Mutating a minibinder against ribosomal silencing factor RsfS

The target is ribosomal silencing factor RsfS from Spirochaetaceae.

Target sequence: MENVVINDVLTLAKEIEGLKGSNTLALNLMEHCSWTSYFIITTCSSNAHLKGVVNEIRGKIHSMGYSIKQNRKNTGDSNWVLLDCGDFIIHLMNDELREYYNLEELWKDSEVVYSSSSNVS

Starting minibinder: SLSEEELFELLPNLFRKIIINMEILYKKASEPNPDKKEVKKTIKEIEKLLKEYKKIAKKVEEKKEDVENVTDILKTLFNRSLDFVKSQ

Computed backbone of the complex, before any changes:
Amino acid sequence: MENVVINDVLTLAKEIEGLKGSNTLALNLMEHCSWTSYFIITTCSSNAHLKGVVNEIRGKIHSMGYSIKQNRKNTGDSNWVLLDCGDFIIHLMNDELREYYNLEELWKDSEVVYSSSSNVS
Amino acid sequence: SLSEEELFELLPNLFRKIIINMEILYKKASEPNPDKKEVKKTIKEIEKLLKEYKKIAKKVEEKKEDVENVTDILKTLFNRSLDFVKSQ
Repeated sequence: MENVVINDVLTLAKEIEGLKGSNTLALNLMEHCSWTSYFIITTCSSNAHLKGVVNEIRGKIHSMGYSIKQNRKNTGDSNWVLLDCGDFIIHLMNDELREYYNLEELWKDSEVVYSSSSNVS
Repeated sequence: SLSEEELFELLPNLFRKIIINMEILYKKASEPNPDKKEVKKTIKEIEKLLKEYKKIAKKVEEKKEDVENVTDILKTLFNRSLDFVKSQ
């Protein structure tokens, strides 16, 4: 059966790479948690870069038919932004915070559906 | 009092513990006949760890705004875990 969500996740990961997000990774979390089915992590080079990527992909997410569940805080104000799209979650981080919390190590046993270092899986 | 190095090392470890316990909560709540007592214990453990994370995050000077903001990220994820439990 066709998986529309995975295709949308792959499209967003490629869009983020086109916006110069680096070390972009997408994981299948369906066996690990209730929050989401997929998880995208990318590294942005600055707070300004992170804000720019967030602004660009918000429009893309909406055009794909997803809504972003917002908390009370402005999502573009920090060096780690979480975009909760329901069926997937996007983490945009600077390099220091990504290494410090080491998110990808937590789910290293999960299926990798996209990796910037290997697009031909 | 703890050194800056010791505080720095505590936050990622607490973050990982919190995420792991959310995964445990998901698995326990997904069982066909969930043990309500065990589900409640796991929720309380996550709440305890979140309080500890928040307390230590206020003491960390390096990346202070960023590490304090992670509390909101963790609460967002925890709220989704609680919504799942409620739907069971």

All structures and binding outcomes here were predicted by computation, and none was measured.

Candidate 1. Glu23→Gly + Tyr53→Phe + Ile73→Ala came out behind the starting design, the initial baseline, in the prediction. Each mutation trimmed a side chain. Binder Glu23 in helix 1 had hydrogen-bonded to target His32, and Tyr53 in helix 2 to target Tyr101; neither replacement held a contact. In helix 3, Ala73 still reached target Leu82 but no longer Trp80. Any of these losses could have contributed.

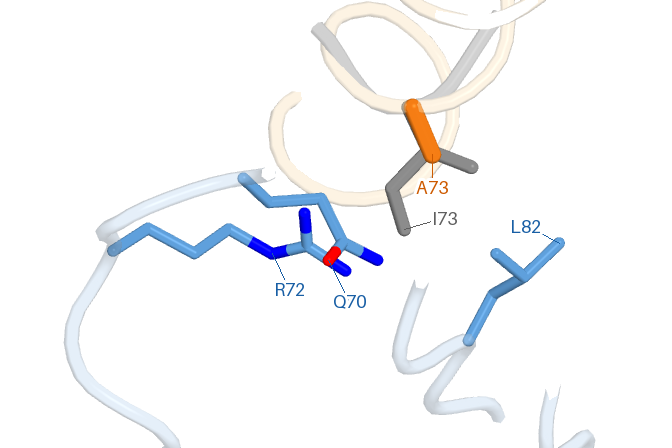
Ile73→Ala near target Gln70, Arg72 and Leu82, with the old binder laid onto the new pose, the old side chain gray, the new one orange and target residues blue. Dashes in these pictures mark polar contacts in a single prediction; a bond that most other predictions lack is treated as absent in the text.

Candidate 2. With Ile19→Arg + Tyr53→Phe + Leu77→Val, computed binding went down. Binder Ile19 had rested against target Trp35, Leu106 and Trp107, and Leu77 against Trp35. The mutant could not be placed reliably, so its contacts are unknown. A charged arginine may suit that hydrophobic patch poorly, but it was not tested alone.

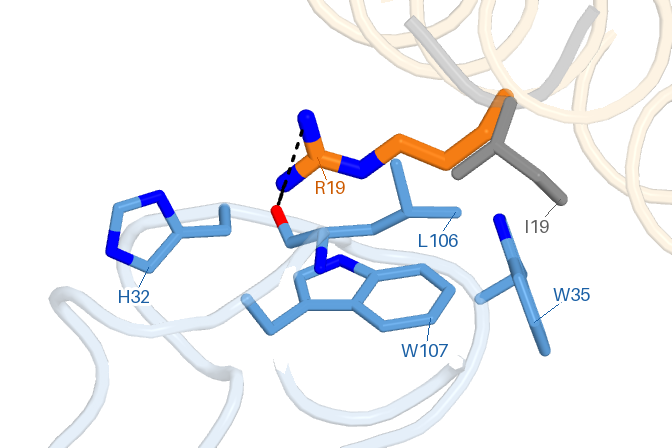
Ile19→Arg with target His32, Trp35, Leu106 and Trp107.

Candidate 3. Pro12→Trp + Asp66→Asn + Leu77→Tyr also fell behind in the prediction. The binder shifted on the target. Its position 12 left target Tyr100 for Ser37, Phe88 and Ile89, while position 77 left Trp35 for a patch including Trp80, Tyr101 and Leu103. Binder Asn66 lost the aspartate's hydrogen bond to target Asn79. The larger aromatic side chains found new partners, apparently at the expense of the original fit.

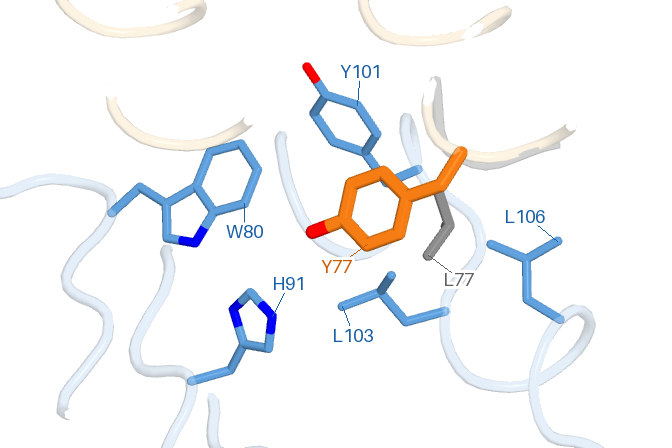
Leu77→Tyr with target Trp80, His91, Tyr101, Leu103 and Leu106, the old binder laid onto the new pose.

Candidate 4. Ser81→Leu came out ahead in the prediction and became the baseline. In helix 3, the serine had hydrogen-bonded to target Trp35, whereas the leucine only grazed it. Nearby, binder Arg80 gained packing against target Ile89 and no longer sat close to the like charge of target Lys69. The leucine's own contact hardly explains the gain, which may have come from this neighboring adjustment.

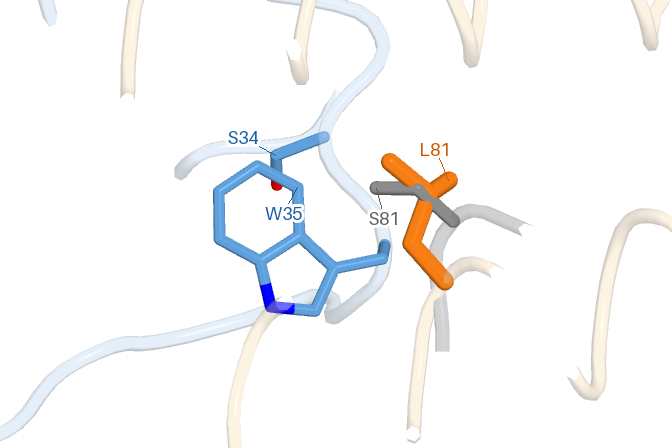
Ser81→Leu beside target Ser34 and Trp35.

Candidate 5. Phe8→Leu + Phe15→Leu + Tyr26→His left computed binding about level, and the baseline stayed. All three lay in helix 1. Binder Leu8 kept a backbone hydrogen bond to target Tyr100 but lost the packing there. Leu15 held target Trp80 and Tyr101 while giving up Leu103 and Leu106. His26 added a hydrogen bond to the backbone of target Cys33 and packing on Trp35, so gains may have offset losses.

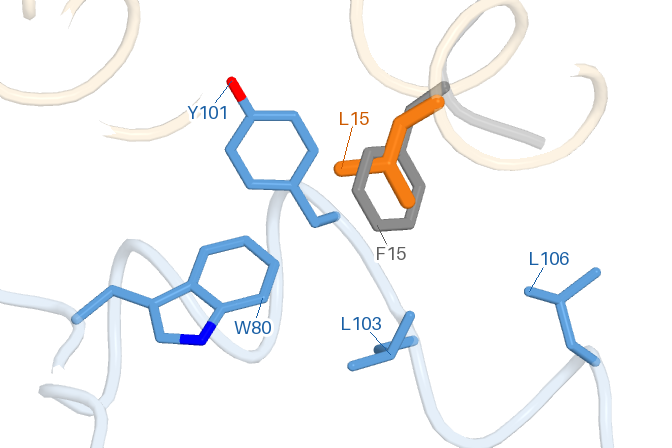
Phe15→Leu with target Trp80, Tyr101, Leu103 and Leu106.

Candidate 6. Tyr53→Phe, on its own, lowered computed binding. Removing the hydroxyl removed the binder's hydrogen bond from this position to target Tyr101, and the remaining ring made only a faint contact. Binder Asn69 gained a hydrogen bond to the backbone of target Trp80, seemingly too little to compensate. The hydroxyl appeared useful in this baseline.

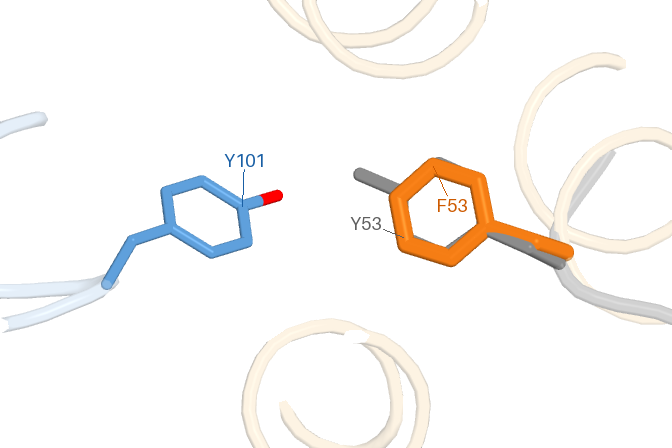
Tyr53→Phe beside target Tyr101.

Candidate 7. Phe15→Met + Glu23→Ile + Leu81→Met landed far behind in the prediction. Binder Phe15 had spanned target Trp80, Tyr101, Leu103 and Leu106, but methionine reached only Tyr101. Ile23 could not make the hydrogen bond that Glu23 formed with target Trp107 in this baseline, while Met81 packed against target Trp35. Emptying the hydrophobic patch around position 15 was a plausible cause, though the mutations were not separated.

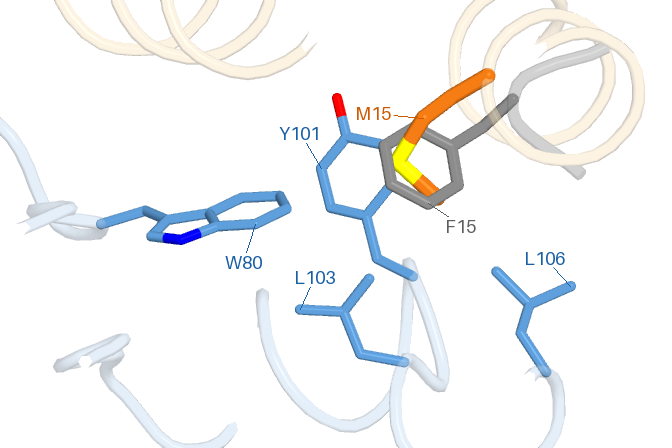
Phe15→Met with target Trp80, Tyr101, Leu103 and Leu106.

Candidate 8. Computed binding dropped steeply with Arg16→Tyr + Leu77→Ile. Binder Arg16 had leaned on target Leu106, and Leu77 on target Trp35 and Leu82. No trustworthy arrangement of the complex emerged, so contacts cannot explain the drop. Isoleucine branches closer to the backbone than leucine and might have fitted poorly, but the tyrosine could equally have been responsible.

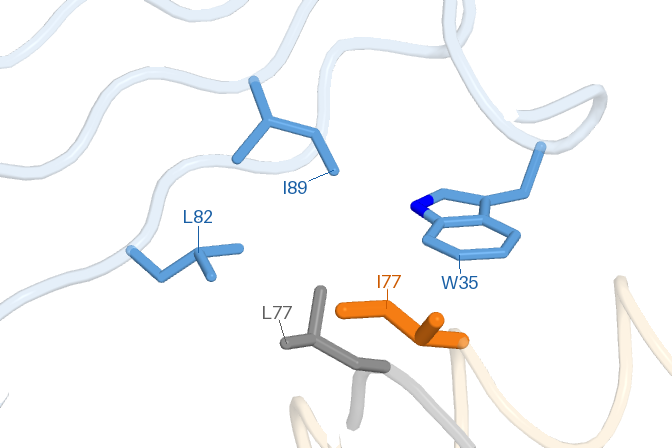
Leu77→Ile with target Trp35, Leu82 and Ile89.

Candidate 9. Tyr26→Asp + Tyr53→Phe + Arg80→Lys came out far ahead in the prediction, and all three mutations entered the baseline. Binder Tyr26 had only packed against target Cys33 and Ser34, whereas Asp26 hydrogen-bonded to both the backbone and side chain of Ser34. Binder Ser30 also bonded to that serine, and binder Asn69 to target Ser78 and Trp80.

Binder Lys80 kept the salt bridge to target Asp84 but lost arginine's hydrogen bonds to Trp35, Thr36 and Gly86, and sat near target Lys69. Phe53 again only brushed target Tyr101. Since that mutation had been unfavorable alone, the new bonds around target Ser34 were a likelier source of the gain, although the combination could not prove it.

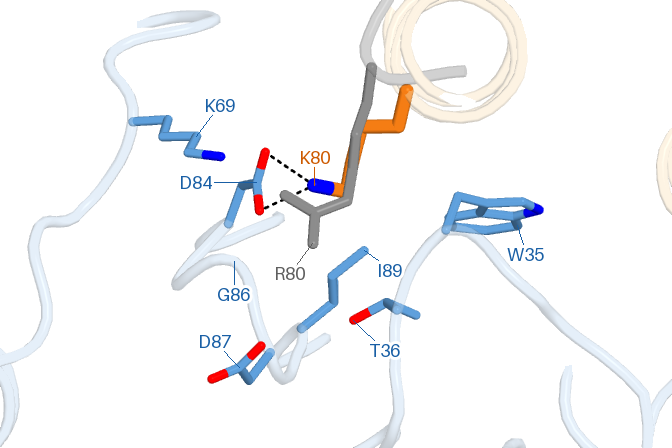
Arg80→Lys among target Trp35, Thr36, Lys69, Asp84, Gly86 and Ile89.

Candidate 10. Asp26→Met sent computed binding sharply down. The methionine packed against target Cys33, Ser34 and Trp35 but made neither of the aspartate's hydrogen bonds to Ser34. This single mutation isolated the value of binder Asp26 and suggested that the target loop rewarded a short hydrogen-bond acceptor more than extra hydrophobic contact.

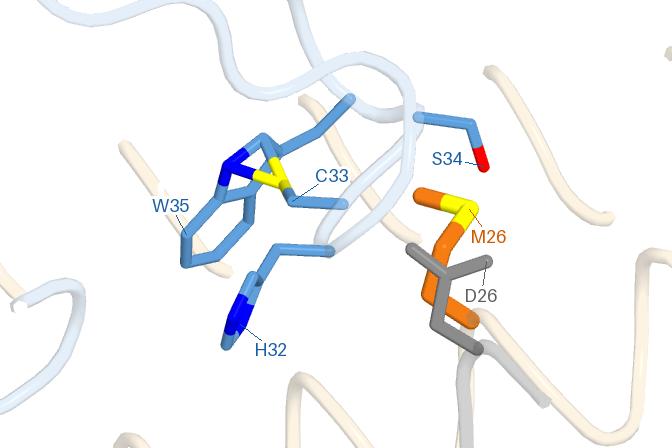
Asp26→Met beside target His32, Cys33, Ser34 and Trp35.

Candidate 11. Phe8→Tyr + Ile19→Ser moved ahead in the prediction and was carried forward as the baseline. Binder Tyr8 kept phenylalanine's packing and backbone hydrogen bond with target Tyr100. The smaller Ser19 still touched target Leu106 but no longer Trp107. A few contacts elsewhere disappeared as well, so the contacts did not explain the improvement, and neither mutation could be credited alone.

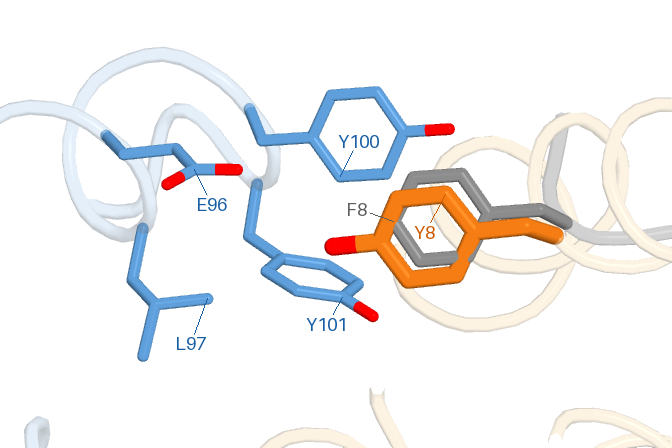
Phe8→Tyr with target Glu96, Leu97, Tyr100 and Tyr101.

Candidate 12. For Asp66→Asn + Phe84→Leu, computed binding went down. At opposite ends of helix 3, binder Asn66 lost the aspartate's hydrogen bond to target Asn79 and its packing on Leu97, while Leu84 kept target Ser34 and added Trp35. The same bond had vanished with asparagine in candidate 3, hinting that the carboxylate mattered, although both tests included other mutations.

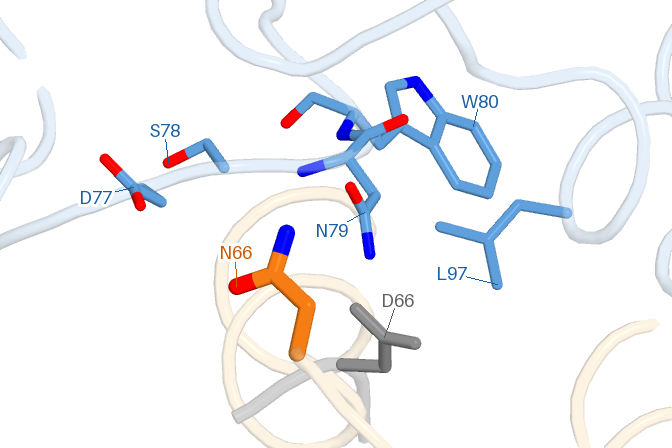
Asp66→Asn near target Ser78, Asn79, Trp80 and Leu97.

Candidate 13. Glu23→Lys + Asp72→Glu made no clear difference in the prediction and was not kept. Binder Glu23 had by now only skimmed target His32; lysine instead hydrogen-bonded to the backbone of target Leu106 and lay against Trp107. Binder position 72, in helix 3, traded a marginal contact with target Lys73 for one with Arg72. Binder Arg16 lost its hold on target Leu106, perhaps cancelling any benefit.

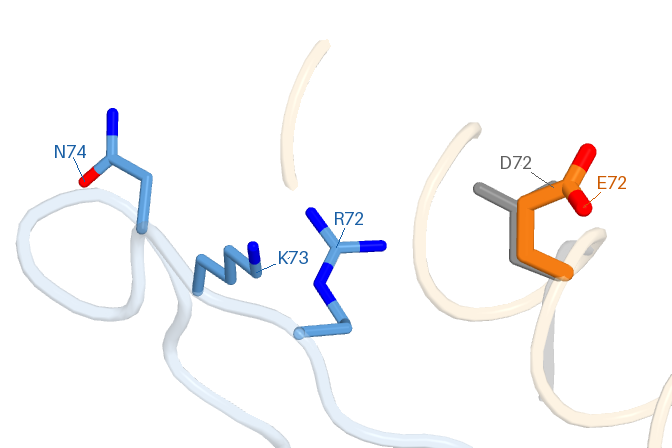
Asp72→Glu near target Arg72, Lys73 and Asn74.

Candidate 14. Asp26→Tyr + Leu77→Asn fell far behind in the prediction, and the binder had no dependable placement. The pair removed the aspartate that bonded to target Ser34 and put a polar amide where leucine had packed against target Trp35 and Leu82. Both changes could have hurt, but there were no reliable new contacts to tell them apart.

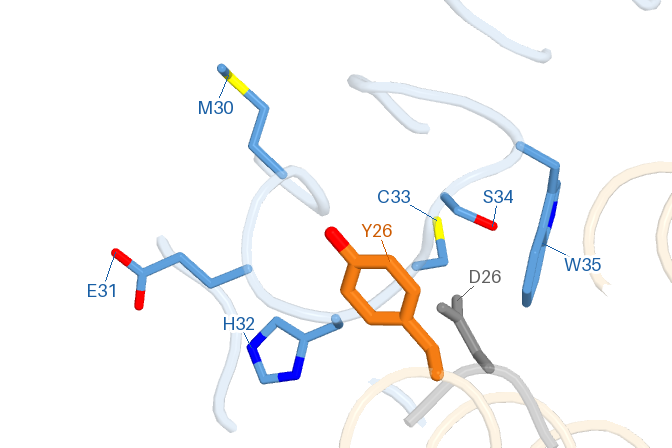
Asp26→Tyr with target His32, Cys33, Ser34 and Trp35.

Candidate 15. Computed binding held roughly steady with Glu4→Asp + Glu23→Phe + Val67→Ala, so the baseline stood. Binder position 4 had no lasting target contact with either side chain, and Ala67 gave up only a slight touch on target Tyr101. Phe23 packed against target Leu106 and Trp107. As with lysine there, reaching these residues brought no evident net benefit.

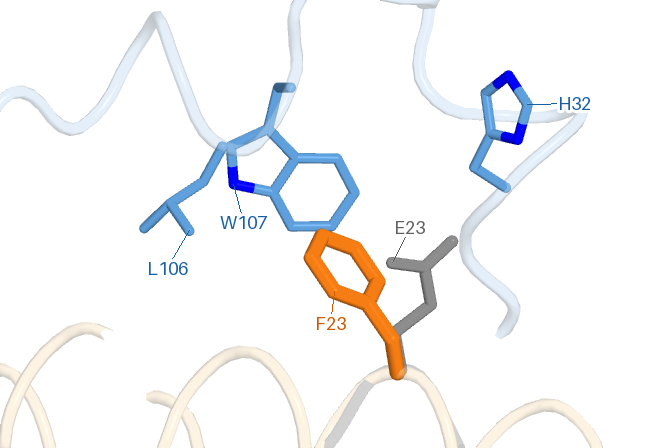
Glu23→Phe with target His32, Leu106 and Trp107.

Candidate 16. Phe15→Glu + Phe53→His drove computed binding far down. Binder Glu15 kept only target Tyr101, losing Trp80, Leu103 and Leu106, and His53 lost what little contact phenylalanine had with Tyr101. A carboxylate is costly to bury among hydrophobic groups, which made position 15 the likelier cause. Both candidates that lost target Trp80 from this position fared badly, whereas the one with leucine kept it and stayed level.

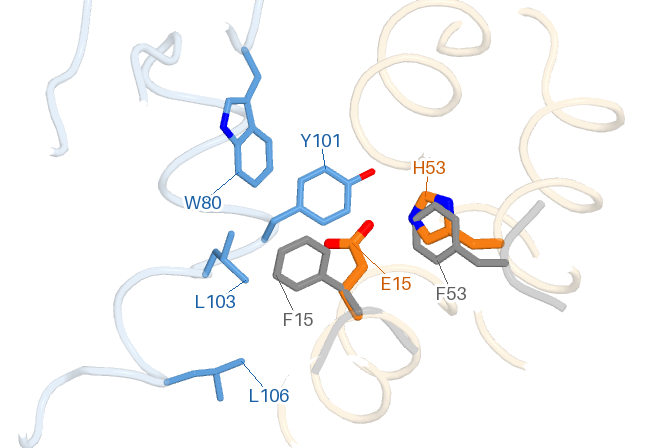
Phe15→Glu + Phe53→His with target Trp80, Tyr101, Leu103 and Leu106.

Candidate 17. Asp72→Trp left the prediction essentially unchanged and was not adopted. The binder's tryptophan lay against target Gln70 and Arg72, where aspartate had only grazed Lys73, while binder Thr76 lost contact with target Leu82. Extra surface at this polar edge seemed to be tolerated without being rewarded.

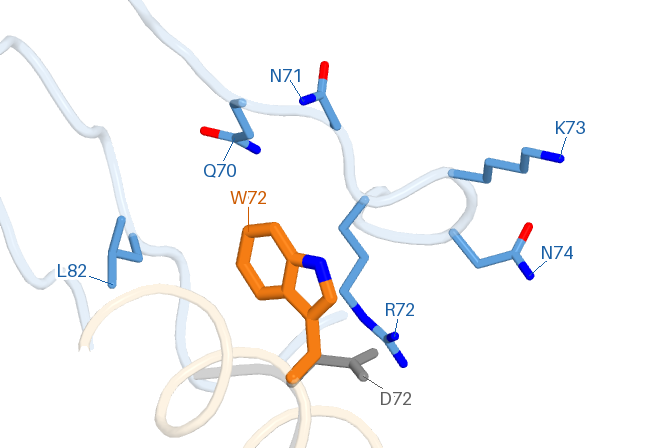
Asp72→Trp near target Gln70, Arg72, Lys73 and Leu82.

The best design overall was candidate 11, which came out far ahead of the start in the prediction and had a confidently modelled interface. It carried Phe8→Tyr + Ile19→Ser + Tyr26→Asp + Tyr53→Phe + Arg80→Lys + Ser81→Leu.

Final sequence: SLSEEELYELLPNLFRKISINMEILDKKASEPNPDKKEVKKTIKEIEKLLKEFKKIAKKVEEKKEDVENVTDILKTLFNKLLDFVKSQ

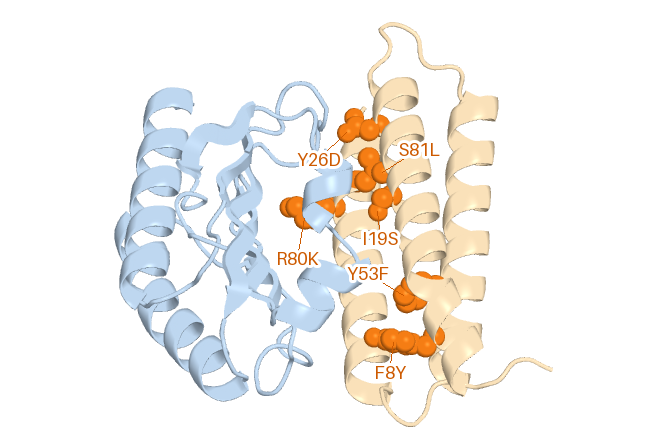
The whole final complex, with the target pale blue, the binder pale orange and side chains that differ from the start as orange spheres.

The predictions favored a hydrophobic center with well-placed polar groups around it. In helix 1, that meant a large nonpolar side chain such as Phe15 across target Trp80, Tyr101, Leu103 and Leu106, an aromatic ring at position 8 against target Tyr100, and Asp26 hydrogen-bonding to target Ser34. In helix 3, binder Val70, Ile73 and Leu77 covered target Trp80, Leu82 and Trp35, and leucine was preferred over serine at position 81. Binder Asp66 bonded to target Asn79, and a positive side chain at position 80 paired with target Asp84.

The clearest changes to avoid were swapping Asp26 for a hydrophobic residue and, in the earlier baseline, removing the Tyr53 hydroxyl alone. Candidates that replaced binder Leu77 or Asp66, or put methionine or glutamate at position 15, all fell behind in the prediction, though always alongside other mutations. Binder positions 23 and 72 accepted varied side chains in the final baseline, but their added contacts brought no computed gain.